# Side chain replacements in an antibody Fv against PhnG

The starting design was an antibody Fv that sat on a mostly helical surface of PhnG, a subunit of alpha-D-ribose 1-methylphosphonate 5-triphosphate synthase from Hyphomicrobiales. Every structure and effect described here came from a computer prediction of the complex, not from measurement.

Target sequence: MENEQAATAERSAWLGVMSRAHKGELEALANGIVSDVKFERLRAPHVGLVMVRGRAGGTGTVFNLGEMTIARASIRLSDGTVGHGYVQGRDKRKAEMVAIVDALLQQPDRREGILSMVIEPLRLKAEMRRLAVRQKAAATKVEFFTVARGEEFA

Starting design: VH: QVQLVQSGAEVKKPGASVKVSCKASGYDFETHWINWVRQAPRQGLEWMGMILPFVGYTRYAQKFKDRVTMTRDTSTSTVYMELSSLRSEDTAVYYCARGGRGNDYGHLEYWGQGTLVTVSS VL: DIVMTQTPLSLSVTPGQPASISCRSSESLLLSNGKNYLYWYLHKPGQPPQLLIYLGSNRASGVPDRFSGSGSGTDFTLKISRVEAEDVGVYYCMQGRKPRLTFGGGTKVEIK

In silico complex, binder last:
């Protein structure tokens, strides 16, 4: 058995990437993979609620921020491999697609291909979106400071 | 209807660079790989690399990795292949081709018309 | 990279006779989904390459039924049951199992 701690961390990473991916992007990259897969549903895809909690000031009291709708799915491939999908919102189809890709990623002969052709592109897109938000924030700060110090009477 | 339309023929001197364009239409541009394949006279087909326009992610053939750059412009649905430090053996017809989705990326059903690049020594 | 080897390098065929082209890969092209990621292309001068066979044995749209693909794992065959004048060109196998796609060296088919 391979290093279970490293495998668990790697699995958590690709689940996070797919969960955060936009549905259309995930579908476009993964649909060719999932459409020919035989699997059984361990439970029908379903929508539930979870409580979202926050902590005031990082050190303060934990409090309920509200409820978040979660779609989830669990499937089993013909070789017995179980996959799970867990996505924010009501998109049962996305949750099931995530579950199928998760199961395929656990198969050694499929893992490298799916990581490179689906997971890595989705990860890079999310990183590009994150960097764009940081650049906008940095540019806003610079422009704000320039205007605030803006030599308005210089 | 899927179409790939490439830029016109080019004549270059050794040491120069060439940039061939491939304009795509009729499908979701960002999420299909575009492959580049060339054929020199009396030679076989050579895969040069591919780009996923979604993020500009590229995979290059080992032979070309130091001289080829593939880019895209999503606003015009166009990919580009630039080959630098041209040699006479780079004289070839260059094709773009759309891959399939997922693991079927070798399913090159739609091809551009080809672009002849001539490198005269 | 996966190496693709084609034989023969060329064929000269009397019209109406069968032709057979072999392709061998340095690694198995069969994935756990039961599919072989092997493709056949025909390249005629002055035209883009044309996909003939995908995933080992499936004919692409518009490809006549005289073309058939077979094989699994590392050994694949393209057969033309009756060669016609329009079939002249260079035939290539290609692996699509792993990125850094690779073509075979090609098989030139000519009419005697």
């Amino acid at each position: 058995m391979e290093n279970e701690q490293a495998a668990t961390a790697e699995r958590s990473a690709w689940l996070g990437v797919m969960s955060r991916a936009h549905k259309g992007e995930l579908e476009a990259l993964a649909n060719g993979i999932v459409s020919d897969v035989k699997f059984e549903r361990l439970r029908a895809p379903h929508v539930g609620l979870v409580m979202v909690r926050g902590r005031a000031g990082g050190t303060g009291t934990v409090f309920n921020l509200g409820e978040m709708t979660i779609a989830r799915a669990s499937i089993r491939l013909s070789d017995g491999t179980v996959g799970h999908g867990y996505v924010q919102g009501r998109d049962k189809r996305k949750a099931e697609m995530v579950a199928i890709v998760d199961a395929l990623l656990q198969q050694p002969d499929r893992r490298e291909g799916i990581l490179s052709m689906v997971i890595e592109p989705l990860r890079l897109k999310a990183e590009m979106r994150r960097l764009a938000v940081r650049q906008k924030a940095a540019a806003t700060k610079v422009e704000f400071f320039t205007v605030a110090r803006g030599e308005e009477f210089a | 209807q899927v179409q790939l339309v490439q830029s016109g023929a080019e004549v270059k001197k050794p040491g120069a660079s060439v940039k061939v364009s491939c304009k795509a239409s009729g499908y979701d541009f960002e999420t299909h790989w575009i492959n580049w394949v060339r054929q020199a006279p009396r030679q076989g087909l050579e895969w040069m690399g591919m780009i996923l326009p979604f993020v500009g992610y590229t995979r290059y053939a080992q032979k070309f990795k130091d001289r080829v750059t593939m880019t895209r412009d999503t606003s015009t649905s166009t990919v580009y292949m630039e080959l630098s430090s041209l040699r006479s053996e780079d004289t070839a017809v260059y094709y773009c081709a759309r891959g399939g989705r997922g693991n079927d990326y070798g399913h090159l059903e739609y091809w551009g018309q080809g672009t002849l690049v001539t490198v005269s020594s | 990279d996966i190496v693709m080897t084609q034989t023969p390098l060329s064929l000269s065929v009397t019209p109406g006779q069968p032709a057979s082209i072999s392709c061998r890969s340095s690694e198995s092209l069969l994935l756990s989904n039961g599919k072989n990621y092997l493709y056949w292309y025909l390249h005629k001068p002055g035209q883009p390459p044309q996909l003939l066979i995908y995933l080992g044995s499936n004919r692409a749209s518009g490809v006549p039924d005289r073309f058939s693909g077979s094989g699994s794992g590392t050994d694949f065959t393209l057969k033309i049951s009756r060669v016609e004048a329009e079939d002249v060109g260079v035939y290539y196998c290609m692996q699509g199992r792993k990125p850094r796609l690779t073509f075979g060296g090609g098989t030139k088919v000519e009419i005697k």

Numbering is sequential along each chain. Binder residues carry a VH or VL prefix, and residues without one belong to the target.

CDR-H2 lay along the target helix running through E120, P121, L124 and K125, and also reached E25 and L29. VH W33, VH M50 and VH Y105 gathered around M117. CDR-L1 covered a more polar patch, where VL S32 hydrogen-bonded to Q107 and D109 and VL K35 formed a salt bridge with D36.

## The helix from M117 to M128

Round 1 replaced Y with F at position 105 of VH, where the tyrosine rested against M117. Swapped into the starting design, the replacement did not appreciably alter predicted binding and was not kept. Phenylalanine met M117 too, suggesting that the ring made the contact and the hydroxyl added little.

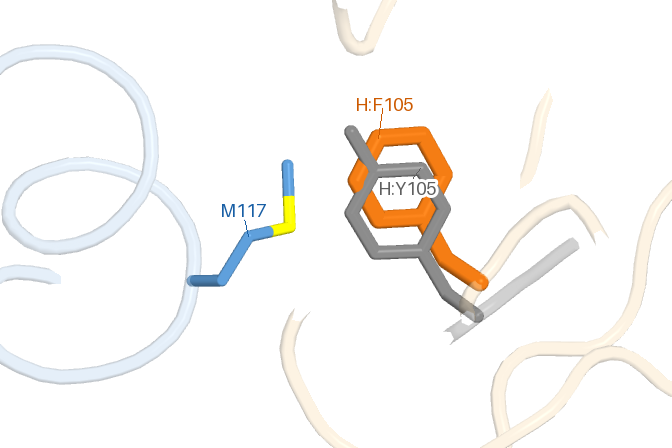
Y to F at VH position 105 beside M117, with the old side chain gray, the new one orange and target residues blue. Each close-up shows one of several predicted models, with close polar atoms joined by dashes; the text goes by what most predictions agree on, which may be fewer bonds.

Round 2 tried V to A at position 55 of VH, whose valine touched P121, L124, K125 and M128. In predicted binding, the variant was superior to the start, and it became the working design, the base for further replacements. Alanine retained only P121 and L124. A smaller footprint does not itself explain a gain, though the branched valine may have crowded the helix.

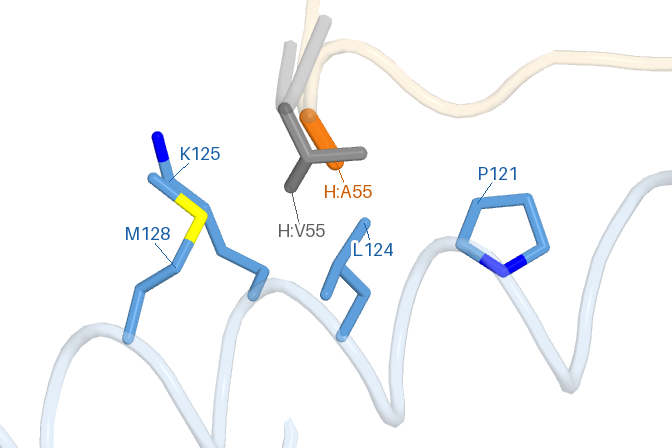
V to A at VH position 55, with target P121, L124, K125 and M128.

## The CDR3 loops near I33 and E112

Round 3 combined N to L at position 103 of VH with K to R at position 98 of VL. The asparagine had only grazed I33 and R110, and the lysine had scarcely reached E112. Against the working design, predicted binding was stronger, and both replacements were carried forward.

VH L103 settled among I33, G113, I114 and M117, a nonpolar patch suited to leucine, while VL R98 formed a salt bridge with E112. Nearby, VH Y57 gained a hydrogen bond to the S116 backbone and VL P99 met M117, although VH A55 left L124. Either replacement, or both, could have supplied the gain.

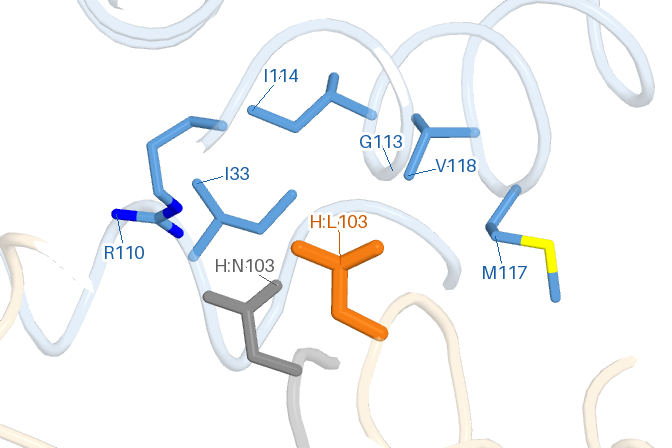
N to L at VH position 103, with target I33, R110, G113, I114 and M117.

## The E25 to K125 surface and the M117 region

Round 4 tested F to W at position 54 of VH. The phenylalanine lay against E25, L29, P121, L122 and K125, and its backbone hydrogen-bonded to K125. The variant was predicted to engage the target less strongly than the working design did, and was set aside. Tryptophan kept all those contacts, so they left the loss unexplained; its larger ring may have fitted less comfortably between the helices.

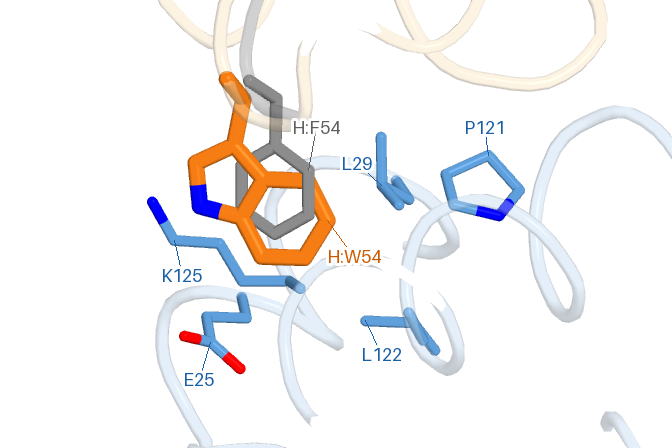
F to W at VH position 54, with target E25, L29, P121, L122 and K125.

Round 5 paired the same F to W at position 54 of VH with P to G at position 99 of VL, where proline touched M117. With both replacements, the complex was expected to form far less readily, and neither was kept.

Tryptophan again preserved its contacts, but glycine only brushed G113, S116 and M117, and VH Y57 lost its hold on S116. New contacts from VL R97 to the D109 backbone and from VL R98 to E112 did not compensate. Since the drop exceeded that with tryptophan alone, losing the rigid proline probably did further harm, perhaps by loosening CDR-L3.

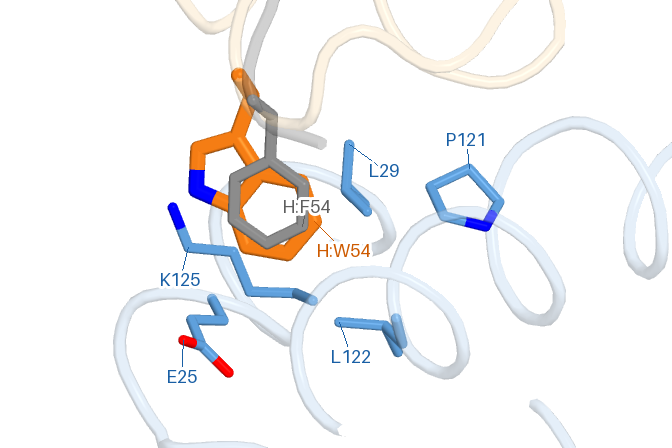
F to W at VH position 54 in the paired variant, with target E25, L29, P121, L122 and K125.

Round 6 introduced W to V at position 33 of VH, another neighbor of M117. In this variant the modelled interaction was strengthened, and it became the working design. Valine still touched M117, while VH R59 gained a salt bridge with E112, VL R98 pressed against E112, and VH L103 reached R110. In exchange, VH M50 left M117, VH L52 left L29, and VH F54 lost its backbone hydrogen bond to K125. The smaller side chain may have let the Fv settle toward E112.

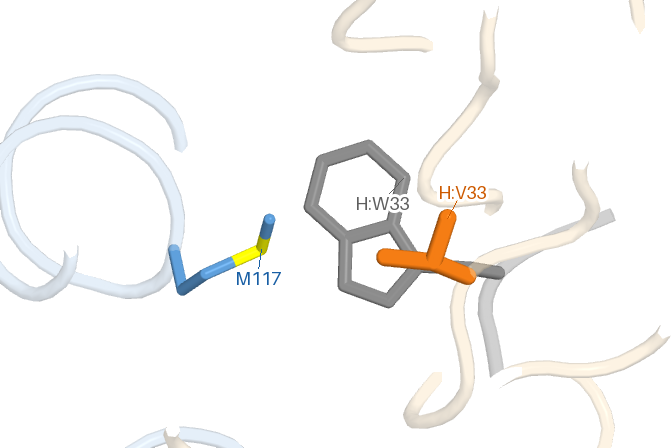
W to V at VH position 33, with target M117.

Round 7 made two VH replacements, F to R at position 54 and L to W at position 103. The phenylalanine had bridged E25 and L29 to P121, L122 and K125, and the leucine had touched I33, R110 and G113. Swapped into the working design, the pair greatly impaired predicted binding and was dropped. The complex could not be modelled reliably, so no new contacts could be read. A charge on a largely nonpolar surface and excess bulk near G113 were both plausible causes, but could not be separated.

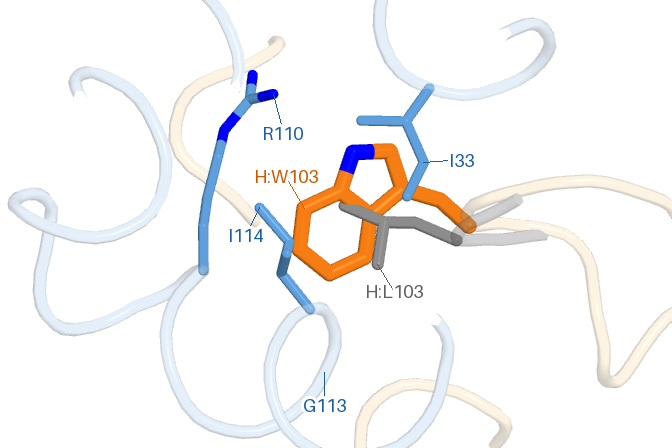
L to W at VH position 103, with target I33, R110, G113 and I114.

## The edges at G32 and R110

Round 8 tried R to K at position 101 of VH, where arginine made only glancing contact with G32. In predicted binding, the variant was on par with the working design, which stayed unchanged. Lysine found no lasting partner, and there was apparently little to lose.

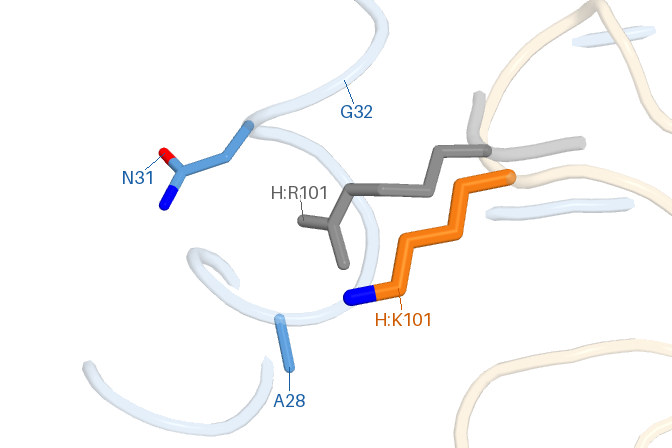
R to K at VH position 101, with target A28, N31 and G32.

Round 9 tested N to D at position 33 of VL, which leaned on R110. Against the working design, computed binding was equivalent, so asparagine stayed. Aspartate kept the contact and added a salt bridge with R110, whose benefit may have been offset by the cost of drawing both charges away from water.

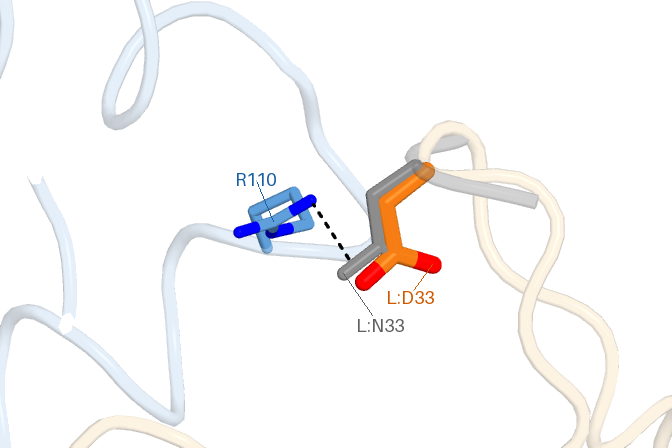
N to D at VL position 33, with target R110.

Round 10 returned to the arginine skimming G32, with R to L at position 101 of VH. The variant was predicted to engage the target about as strongly as the working design did, and was not adopted. Leucine made no stable contact, and VL R98 lost its close packing against E112. The positive charge at VH position 101 appeared dispensable.

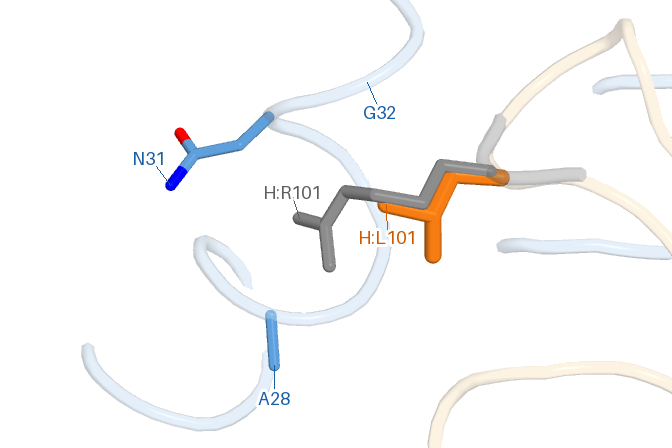
R to L at VH position 101, with target A28, N31 and G32.

## The E25 helix and the D109 patch

Round 11 introduced F to H at position 54 of VH, altering the ring that touched E25, L29, P121, L122 and K125. With histidine, the complex was expected to form less readily, so phenylalanine remained.

Histidine hydrogen-bonded to the E25 backbone, and its own backbone bonded to K125, but it lost P121 and L122. VH M50 regained M117 and VH L52 regained L29, while VH T31 left A28. The smaller, more polar ring probably gave up nonpolar packing that hydrogen bonds could not replace.

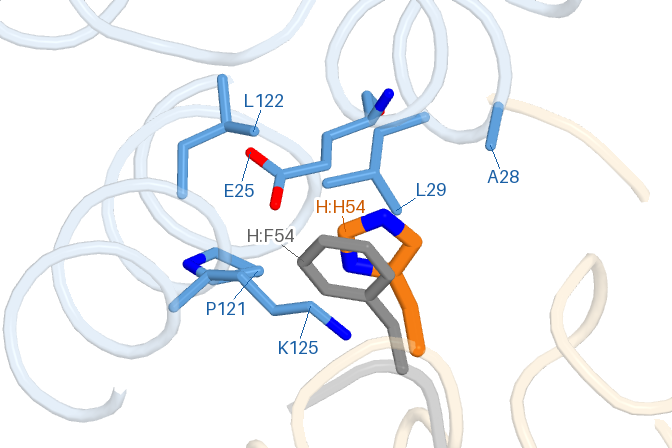
F to H at VH position 54, with target E25, A28, L29, P121, L122 and K125.

Round 12 tried S to L at position 32 of VL, where serine hydrogen-bonded to D109 through both side chain and backbone. In this variant the predicted interaction was preserved, and the working design stood. Leucine kept the backbone bond and rested against Q107 and D109, seemingly an even trade for the hydroxyl.

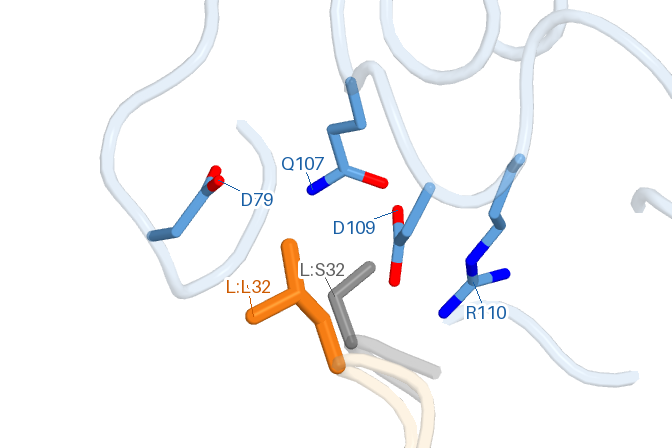
S to L at VL position 32, with target D79, Q107, D109 and R110.

Round 13 tested R to Y at position 101 of VH, again replacing the arginine that grazed G32. Swapped into the working design, tyrosine left predicted binding about the same and was not retained. It lay against G32 and hydrogen-bonded to the A28 backbone, while VH L103 lost R110. Together with lysine and leucine, this suggested a tolerant position that contributed little.

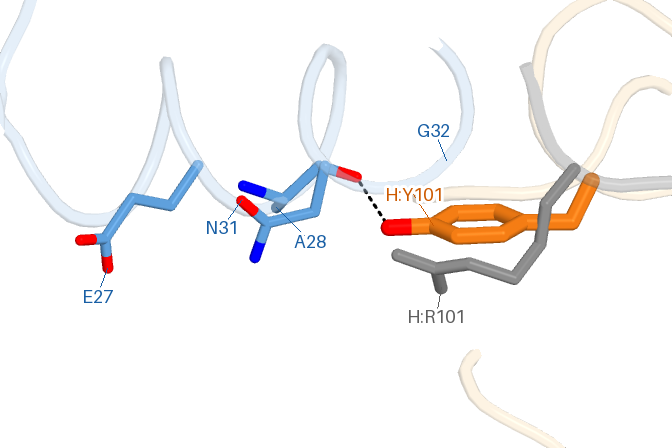
R to Y at VH position 101, with target E27, A28, N31 and G32.

## CDR-H2 around P121

Round 14 combined Y to L at position 57 of VH with R to K at position 97 of VL. The tyrosine had stretched across S116, E120, P121 and L124, whereas the arginine had hardly touched D109. In predicted binding, the pair made the Fv inferior to the working design, and both were discarded.

VH L57 reached only P121, and VL K97 had no persistent contact. VH R59 lost its salt bridge with E112, VL R98 lost its packing there, and VH L103 exchanged R110 for M117. Losing the broad aromatic ring seemed the likelier cause, although neither replacement was tested alone.

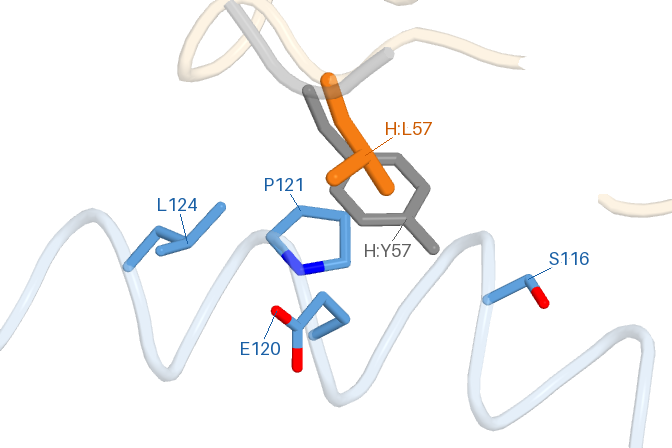
Y to L at VH position 57, with target S116, E120, P121 and L124.

Round 15 tried L to G at position 52 of VH, where leucine sat against P121. Compared with the working design, modelled binding was weaker, and leucine stayed. Glycine made no lasting contact, VH Y57 also left P121, and VL R98 packed less closely on E112. VH P53 met L29 and P121, and VH E30 formed a salt bridge with K125, but these gains apparently could not make up for the missing side chain and a possibly more flexible loop.

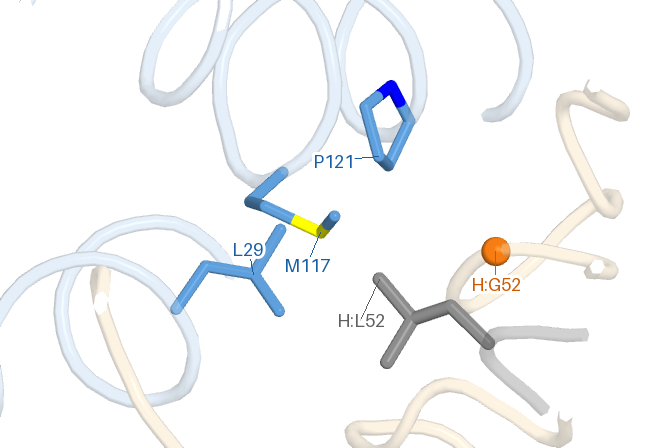
L to G at VH position 52, with target L29, M117 and P121.

## The interface as a whole

The best design was the one from round 6, predicted to bind far better than the start. It carried W to V at position 33, V to A at position 55 and N to L at position 103 of VH, plus K to R at position 98 of VL.

Final design: VH: QVQLVQSGAEVKKPGASVKVSCKASGYDFETHVINWVRQAPRQGLEWMGMILPFAGYTRYAQKFKDRVTMTRDTSTSTVYMELSSLRSEDTAVYYCARGGRGLDYGHLEYWGQGTLVTVSS VL: DIVMTQTPLSLSVTPGQPASISCRSSESLLLSNGKNYLYWYLHKPGQPPQLLIYLGSNRASGVPDRFSGSGSGTDFTLKISRVEAEDVGVYYCMQGRRPRLTFGGGTKVEIK

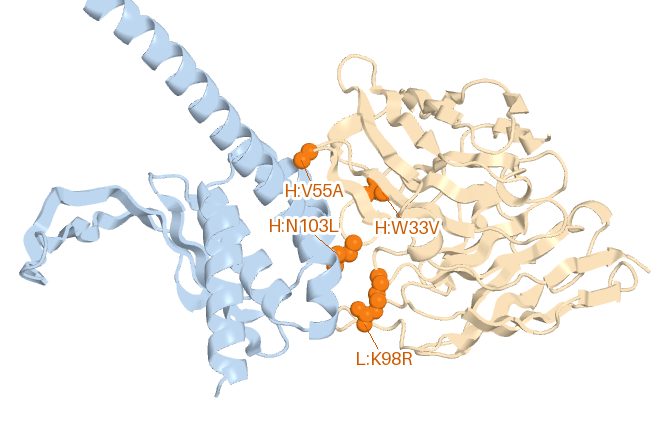
The final complex, with the target pale blue, the binder pale orange and side chains that differ from the start as orange spheres.

The predictions favored nonpolar and aromatic cover around P121: leucine at VH 52, phenylalanine at VH 54 and probably tyrosine at VH 57. They preferred small side chains alongside, with alanine at VH 55 and valine at VH 33 against M117. Leucine at VH 103 near I33 and arginine at VL 98 opposite E112 were favored as a pair, and proline at VL 99 appeared worth keeping.

VH 105 accepted either aromatic ring tested, and VH 101, VL 32 and VL 33 tolerated replacement without predicted benefit, even when new contacts appeared. The predictions argued against a larger or more polar ring at VH 54, glycine at VH 52 or probably VL 99, and arginine at VH 54 combined with tryptophan at VH 103.